# A minibinder on the sheet face of a ferredoxin

A tryptophan sits on a strand of our target, a 2Fe-2S ferredoxin from Planctomycetia, near a patch of phenylalanine, leucine and methionine side chains. Our 67-residue minibinder covers this patch with a helix and an edge strand. All the structures and outcomes here are computed, and none has been measured.

Target: MSKPKKLSDSIEEARKKAKKAGLDQVSRSIGMCVDTRTAKCASKKSMQATWKHLRERIKQFNRDSAKLGKRQGKLMRLKLGCMGLCKGGPIVVVFPDGVWYGGCTPDVIDRIIDEHLIGGNIVTEHVISQPCQASLIPSV

Starting binder: GRRIVTEDVLLDDDWSIEAAREAMEGHADAIMLFFARPRGARSARLLSVDVRETPEGFRVTLTFEIN

The predicted pose of the binder on its target:
Amino acid sequence: MSKPKKLSDSIEEARKKAKKAGLDQVSRSIGMCVDTRTAKCASKKSMQATWKHLRERIKQFNRDSAKLGKRQGKLMRLKLGCMGLCKGGPIVVVFPDGVWYGGCTPDVIDRIIDEHLIGGNIVTEHVISQPCQASLIPSV
Amino acid sequence: GRRIVTEDVLLDDDWSIEAAREAMEGHADAIMLFFARPRGARSARLLSVDVRETPEGFRVTLTFEIN
């Protein structure tokens, strides 16, 4: 088929190809610093509790999204190595947004998922950092 | 100056290796930039992404060039 007859048909065909390639299956990743080597960001028990809860919520999110055809796609959990932060943990980073959250208890994870990932609104009271300062990455 | 950097992340997930690879390709640039910015990089370019299955999930190795 050399060309679609209508622009709307061409867009729909492109949408179908994107779905077959899985481009709309993973919308975001949630990375957590689980560096127990220093145990300085938070206690091991606290980090383990948040890590386990995050997996449970992501599995639930992905199950719900698949069954309801939600456009949010699926979430992926990443275990990150040492970030150099020493306090304010558990630390969680949302990709590709680049938002760093601190004090991430299981309850805070619920808020991040419900408010930020589903609702589109960053949980501002738990934000500890953006990506590196602009002065460290030249804007010119 | 220019440097080649290699970073690993662990993808702890129930996905097939094919799905994990496709998901990582969609997010690799953002993950690369996450590692590049603390190094003071002015720019970064992704060279390769290797996804390998492990007993705990997938080990993802990003190789990238920073300036």

At the outset, the binder's Phe34 lies against that tryptophan, target Trp100, and its hydrophobic neighbors. Binder Leu10 pairs backbones with target Lys79, and binder Asp12 forms a salt bridge with target Arg77. Mutations are always in the binder, and each mutant is built on and compared with the incumbent, the best design so far.

## The helix and the edge strand

With alanine 23 to isoleucine and isoleucine 31 to methionine, predicted affinity improves. Ile23 keeps alanine's partners, target Val26 and Met76, and may fill that space better. Met31 holds target Phe95 but lets go of Leu78, which binder Met24 picks up. Both mutations carry forward.

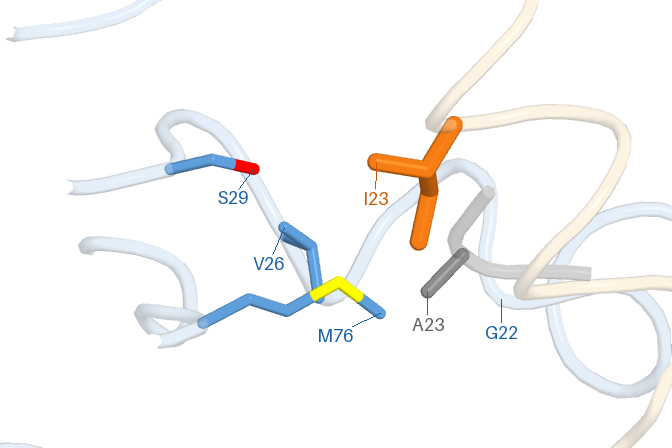
Alanine 23 to isoleucine beside target Val26, Ser29 and Met76, with the old side chain gray, the new one orange and the target blue. Only one of the repeated predictions is pictured each time, with dashes for its possible hydrogen bonds; a bond that most other predictions lack is treated as absent in the text.

Phenylalanine 35 to aspartate with serine 43 to glutamate likely makes a far poorer binder. The mutant has no reliable docked position, so there are no new contacts to read. Phe35 lay against target Met83 while Ser43 only grazed the target, so I suspect the charge placed on a greasy surface.

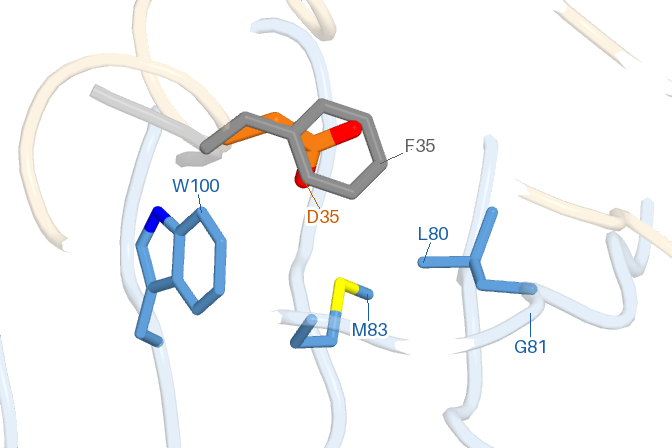
Phenylalanine 35 to aspartate, with target Leu80, Met83 and Trp100.

Leucine 10 to glutamate with phenylalanine 34 to glutamate is predicted to favor binding. Glu10 preserves the backbone pairing with target Lys79. Glu34 gives up much of the ring's hydrophobic contact, but lies along target Phe95 and Gly98 and hydrogen-bonds to Trp100, whose indole NH suits a carboxylate. The binder shifts, and its Asp13 and Asp14 form salt bridges with target Arg55. Either polar gain could matter, and this becomes the incumbent.

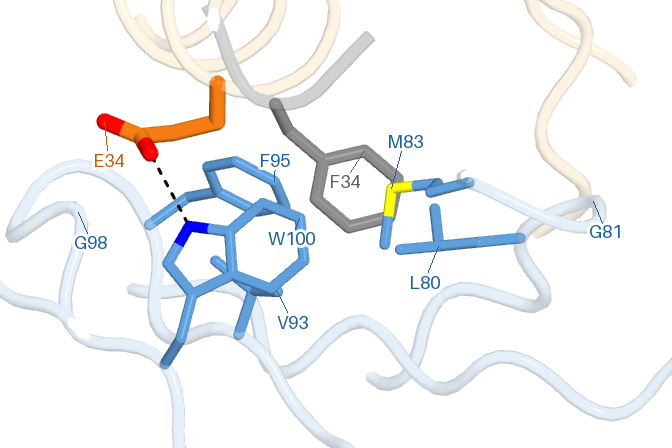
Phenylalanine 34 to glutamate, with target Met83, Phe95, Gly98 and Trp100.

For isoleucine 23 to alanine, glutamate 34 to aspartate and proline 38 to isoleucine, the computed verdict is a loss. Ile38 gains target Leu85 and Trp100, but Ala23 hardly reaches Met76 and the shorter Asp34 drops the Trp100 hydrogen bond. The binder also moves, losing its bridges to target Arg55. These costs apparently outweigh the new packing.

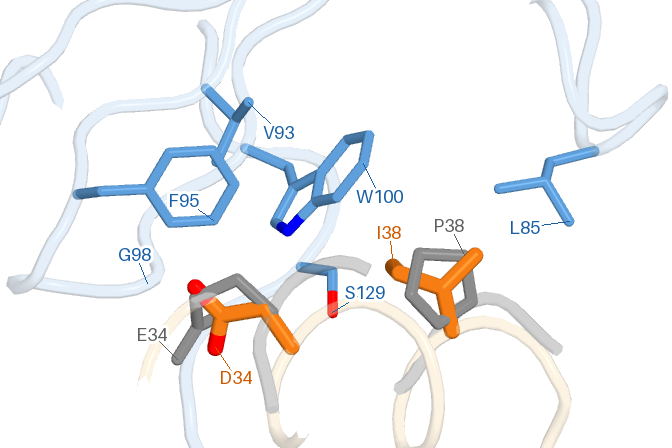
Glutamate 34 to aspartate and proline 38 to isoleucine near target Leu85, Phe95 and Trp100, with the old binder laid onto the new pose.

Modelled affinity falls sharply with histidine 27 to asparagine, methionine 32 to serine and leucine 33 to isoleucine. His27 hydrogen-bonded to target Ser29 and the Ser27 backbone while resting against Arg28, Phe95 and Pro96. Asn27 only brushes the site, plausibly because a small amide cannot replace a ring that both packs and bonds. Position 33 also loses target Leu136 and Ile137, so the blame may be shared.

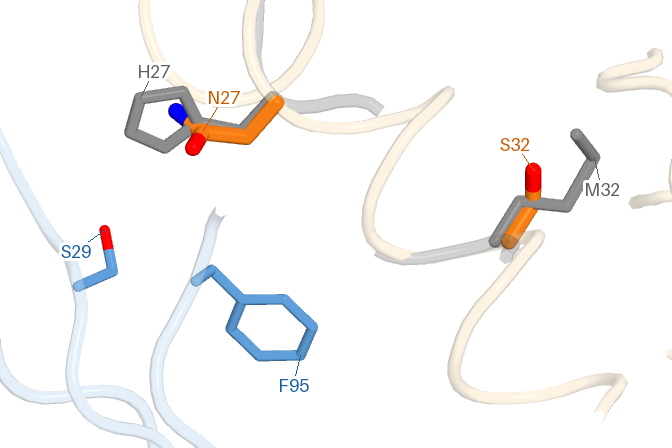
Histidine 27 to asparagine and methionine 32 to serine, with target Ser29 and Phe95 and the old binder laid onto the new pose.

## The acidic loop and the tryptophan patch

Aspartate 14 to arginine with arginine 42 to valine is expected to bind far more weakly. Arg14 puts a positive charge near the target's basic helix, and both Asp13 and position 14 lose their bridges to target Arg55. Binder Trp15 also leaves target Lys74 and Leu75. Arg42 was peripheral, so charge reversal is the likelier cause.

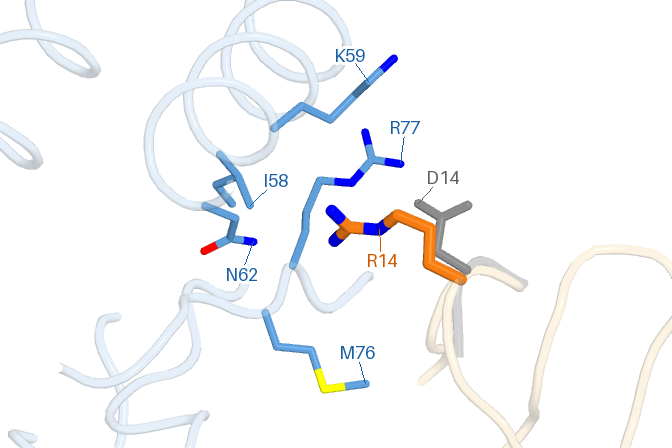
Aspartate 14 to arginine near target Lys59, Asn62 and Arg77, with the old binder laid onto the new pose.

Aspartate 29 to histidine with proline 38 to leucine favors binding in the prediction. Position 29 stays marginal, but where proline made no steady contact, Leu38 settles against target Met83, Leu85 and Trp100. Covering this patch probably helps, as may removing a proline from a helix. Both mutations join the incumbent.

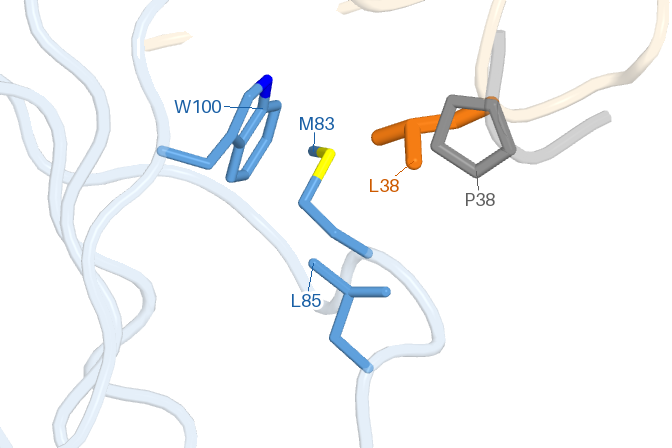
Proline 38 to leucine, with target Met83, Leu85 and Trp100.

Glutamate 34 to tyrosine with arginine 42 to proline is computed as a large loss. The ring reaches target Leu80 and Val93 but forfeits the Trp100 hydrogen bond. As the binder shifts, its Met31 leaves target Leu78 and its Phe35 leaves Met83, which suggests crowding. Proline may also disturb its own strand.

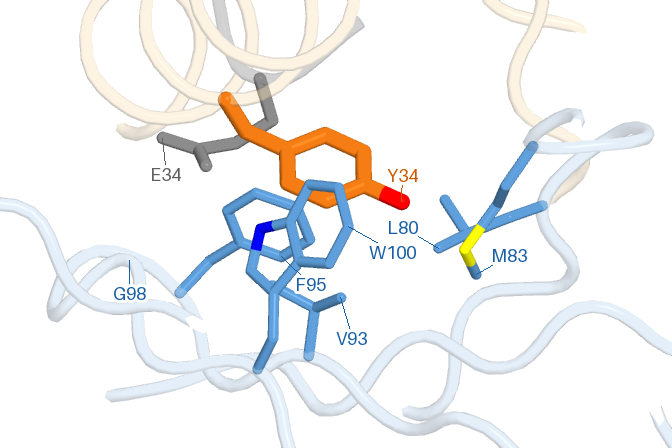
Glutamate 34 to tyrosine, with target Leu80, Val93, Phe95 and Trp100.

Predicted affinity declines with histidine 29 to glutamate and leucine 38 to alanine. Position 29 only skims the target either way. Ala38 loses target Leu85 and Trp100 and scarcely meets Met83, consistent with a need for hydrophobic bulk here.

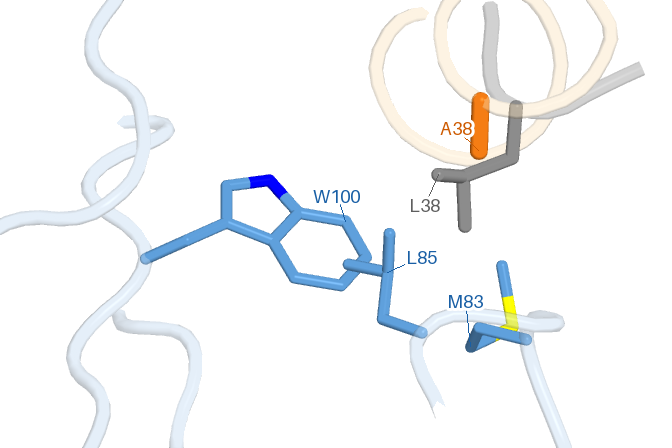
Leucine 38 to alanine, with target Met83, Leu85 and Trp100.

Aspartate 12 to phenylalanine with glutamate 34 to tyrosine likely gives a much poorer binder. Phe12 trades the salt bridge with target Arg77 for a backbone hydrogen bond and packing against Trp51 and Lys79. Tyr34 again lacks the Trp100 hydrogen bond, and binder Met31, Phe35 and Leu38 each lose contact with part of the patch. The repetition implicates tyrosine, though it is never tested alone.

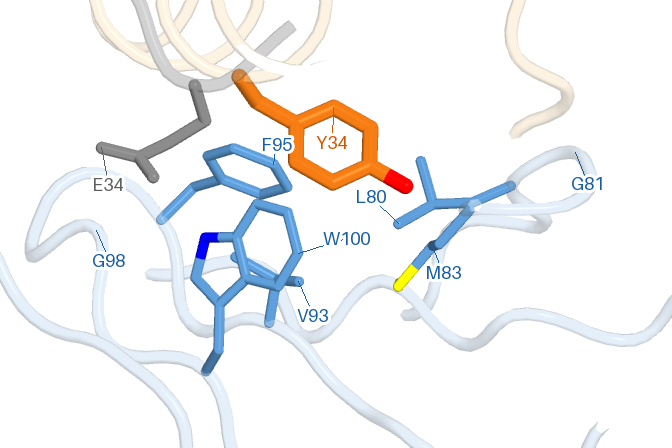
Glutamate 34 to tyrosine, with target Leu80, Met83, Phe95 and Trp100.

## The helix over target Phe95 and Pro96

Aspartate 14 to tryptophan with alanine 30 to methionine strongly disfavors binding in the model. Trp14 gives up the bridge to target Arg55 and finds no steady partner. Met30 adds target Phe95 to alanine's contact with Pro96, but the binder moves and its Trp15 loses target Lys74 and Met76. The longer side chain may wedge the helix away.

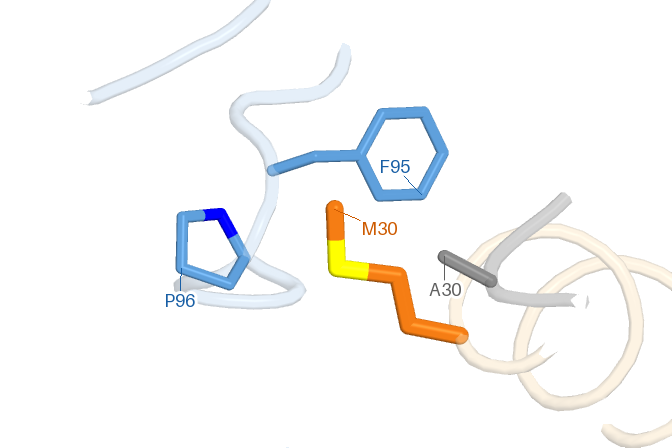
Alanine 30 to methionine, with target Phe95 and Pro96.

Isoleucine 23 to leucine, alanine 30 to serine and glutamate 34 to aspartate together bring a large predicted loss. Leu23 keeps its partners, Ser30 adds a hydrogen bond to the target's Pro96 backbone, and Asp34 still bonds to Trp100. However, the binder shifts and its Glu10 no longer pairs with target Lys79. Perhaps the shorter acid reaches Trp100 only at the strand's expense.

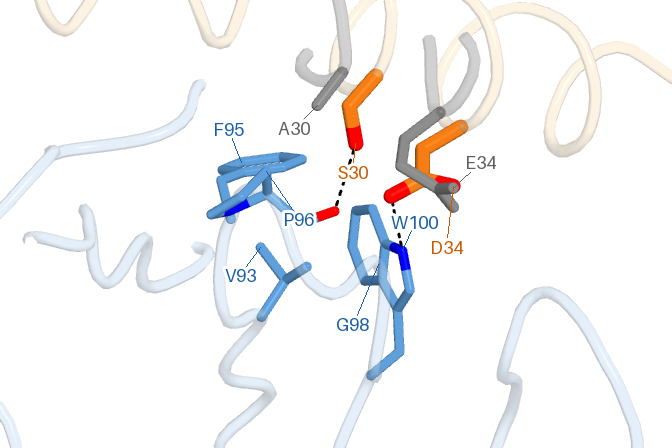
Glutamate 34 to aspartate and alanine 30 to serine, with target Phe95, Pro96 and Trp100.

Computed affinity drops steeply with alanine 30 to glycine and methionine 31 to isoleucine. Gly30 loses target Pro96 and may loosen the helix. Ile31 keeps target Phe95 but misses Leu78, which methionine reaches in the incumbent. The binder shifts too, taking its Trp15 off target Lys74 and Met76.

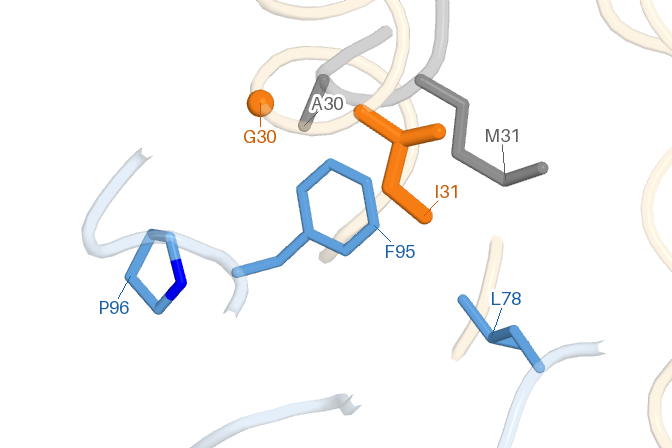
Methionine 31 to isoleucine and alanine 30 to glycine, with target Leu78, Phe95 and Pro96.

## The central strand and the rim

Methionine 24 to glutamine with alanine 44 to glutamate is likely a poorer binder. Met24 rested on target Met76 and Leu78, whereas Gln24 makes no steady contact. Ala44 was marginal, so I would guess the polar amide is a poor match for that nonpolar pair.

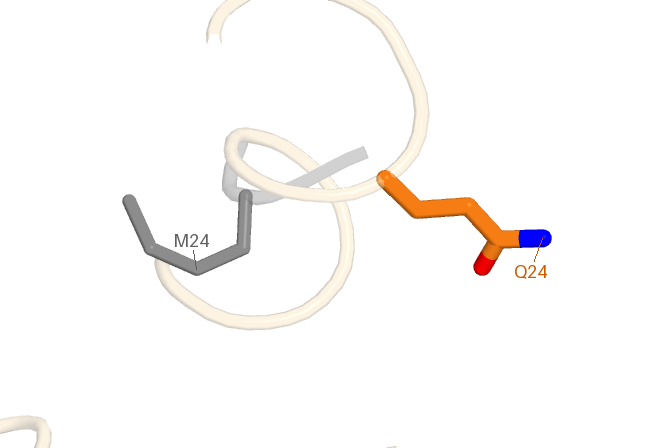
Methionine 24 to glutamine, with the old binder laid onto the new pose and no target residue close enough to draw.

Arginine 37 to histidine with arginine 45 to glutamine is predicted to be binding-neutral, and the incumbent stays. Arg37's hydrogen bond to target Ser129 disappears, as does Arg45's glancing contact with Ser139. These rim contacts seem to contribute little, perhaps because water substitutes readily.

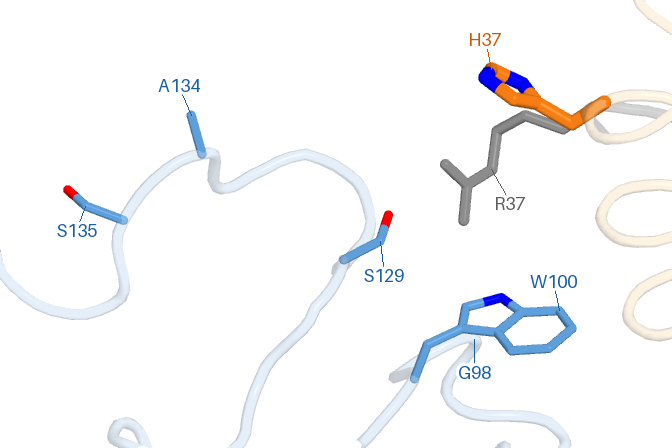
Arginine 37 to histidine, with target Gly98, Trp100 and Ser129.

Methionine 31 to phenylalanine with phenylalanine 35 to tryptophan comes out as a heavy computed loss. Phe31 keeps target Phe95 but loses Leu78, and Trp35 no longer touches Met83. The binder shifts and its Glu10 loses the backbone pairing with target Lys79, despite gaining a salt bridge to it. The larger side chains probably do not fit.

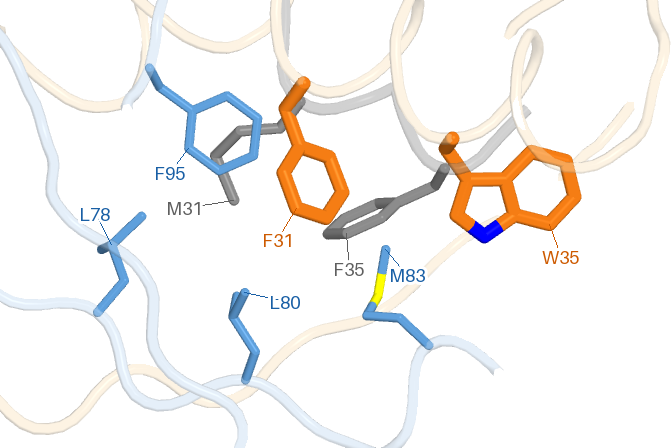
Methionine 31 to phenylalanine and phenylalanine 35 to tryptophan, with target Leu78, Met83 and Phe95.

With aspartate 8 to valine, methionine 24 to isoleucine and phenylalanine 58 to leucine, predicted affinity improves. Ile24 retains target Met76 and Leu78, Val8 only grazes Gly81, and Leu58 makes no steady contact. New salt bridges join binder Asp12 to target Lys79 and binder Asp13 to target Arg77. The mutated residues' own contacts do not explain the gain. All three are kept.

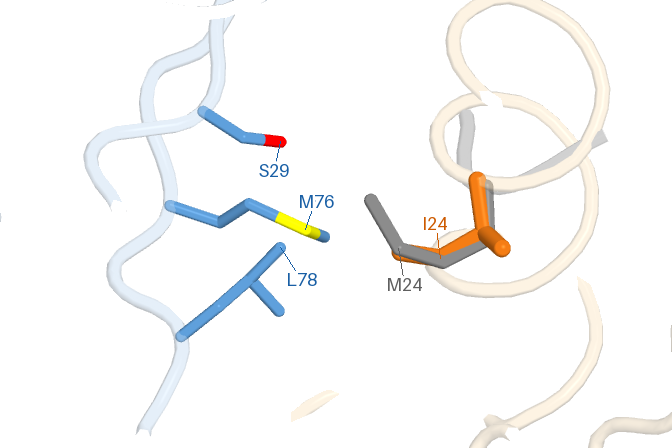
Methionine 24 to isoleucine, with target Ser29, Met76 and Leu78.

## What the surface asks of a binder

That last mutant is the best overall, with a confidently modelled interface and far better predicted binding than the start.

Final binder: GRRIVTEVVELDDDWSIEAAREIIEGHAHAMMLEFARLRGARSARLLSVDVRETPEGLRVTLTFEIN

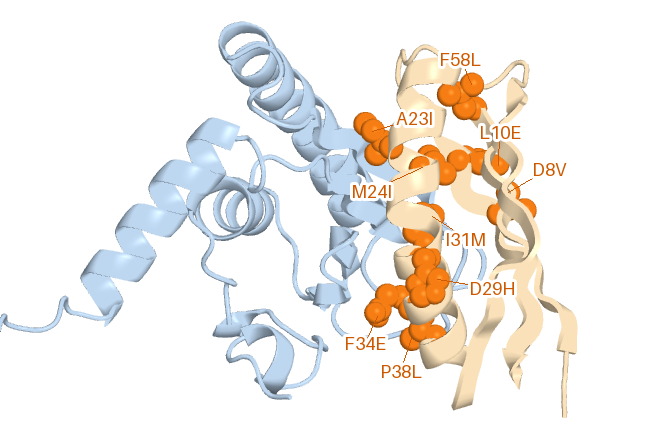
The final complex, with the target pale blue, the binder pale orange and side chains that differ from the start as orange spheres.

Since the mutations always come in groups, single-residue preferences are inferences. The predictions favor a binder strand that pairs with target Lys79 through position 10. After it come aspartates at 12 to 14, facing target Arg55, Arg77 and Lys79, and Trp15 lying on target Lys74 to Met76.

Along the binder's helix, they favor isoleucines at 23 and 24 over target Met76, a histidine at 27 bonding to target Ser29, and a small alanine at 30 against target Pro96. A flexible methionine at 31 spans target Leu78 and Phe95, while Phe35 and Leu38 cover the patch around target Met83. Between them, a glutamate at 34 reaches target Trp100.

The predictions argue against removing the loop's negative charge, putting polar side chains at 24 or 35, shrinking 27 or 38, and adding bulk at 30, 31, 34 or 35. On this surface, extra local contact tends not to pay when it disturbs the strand pairing or the neighboring side chains.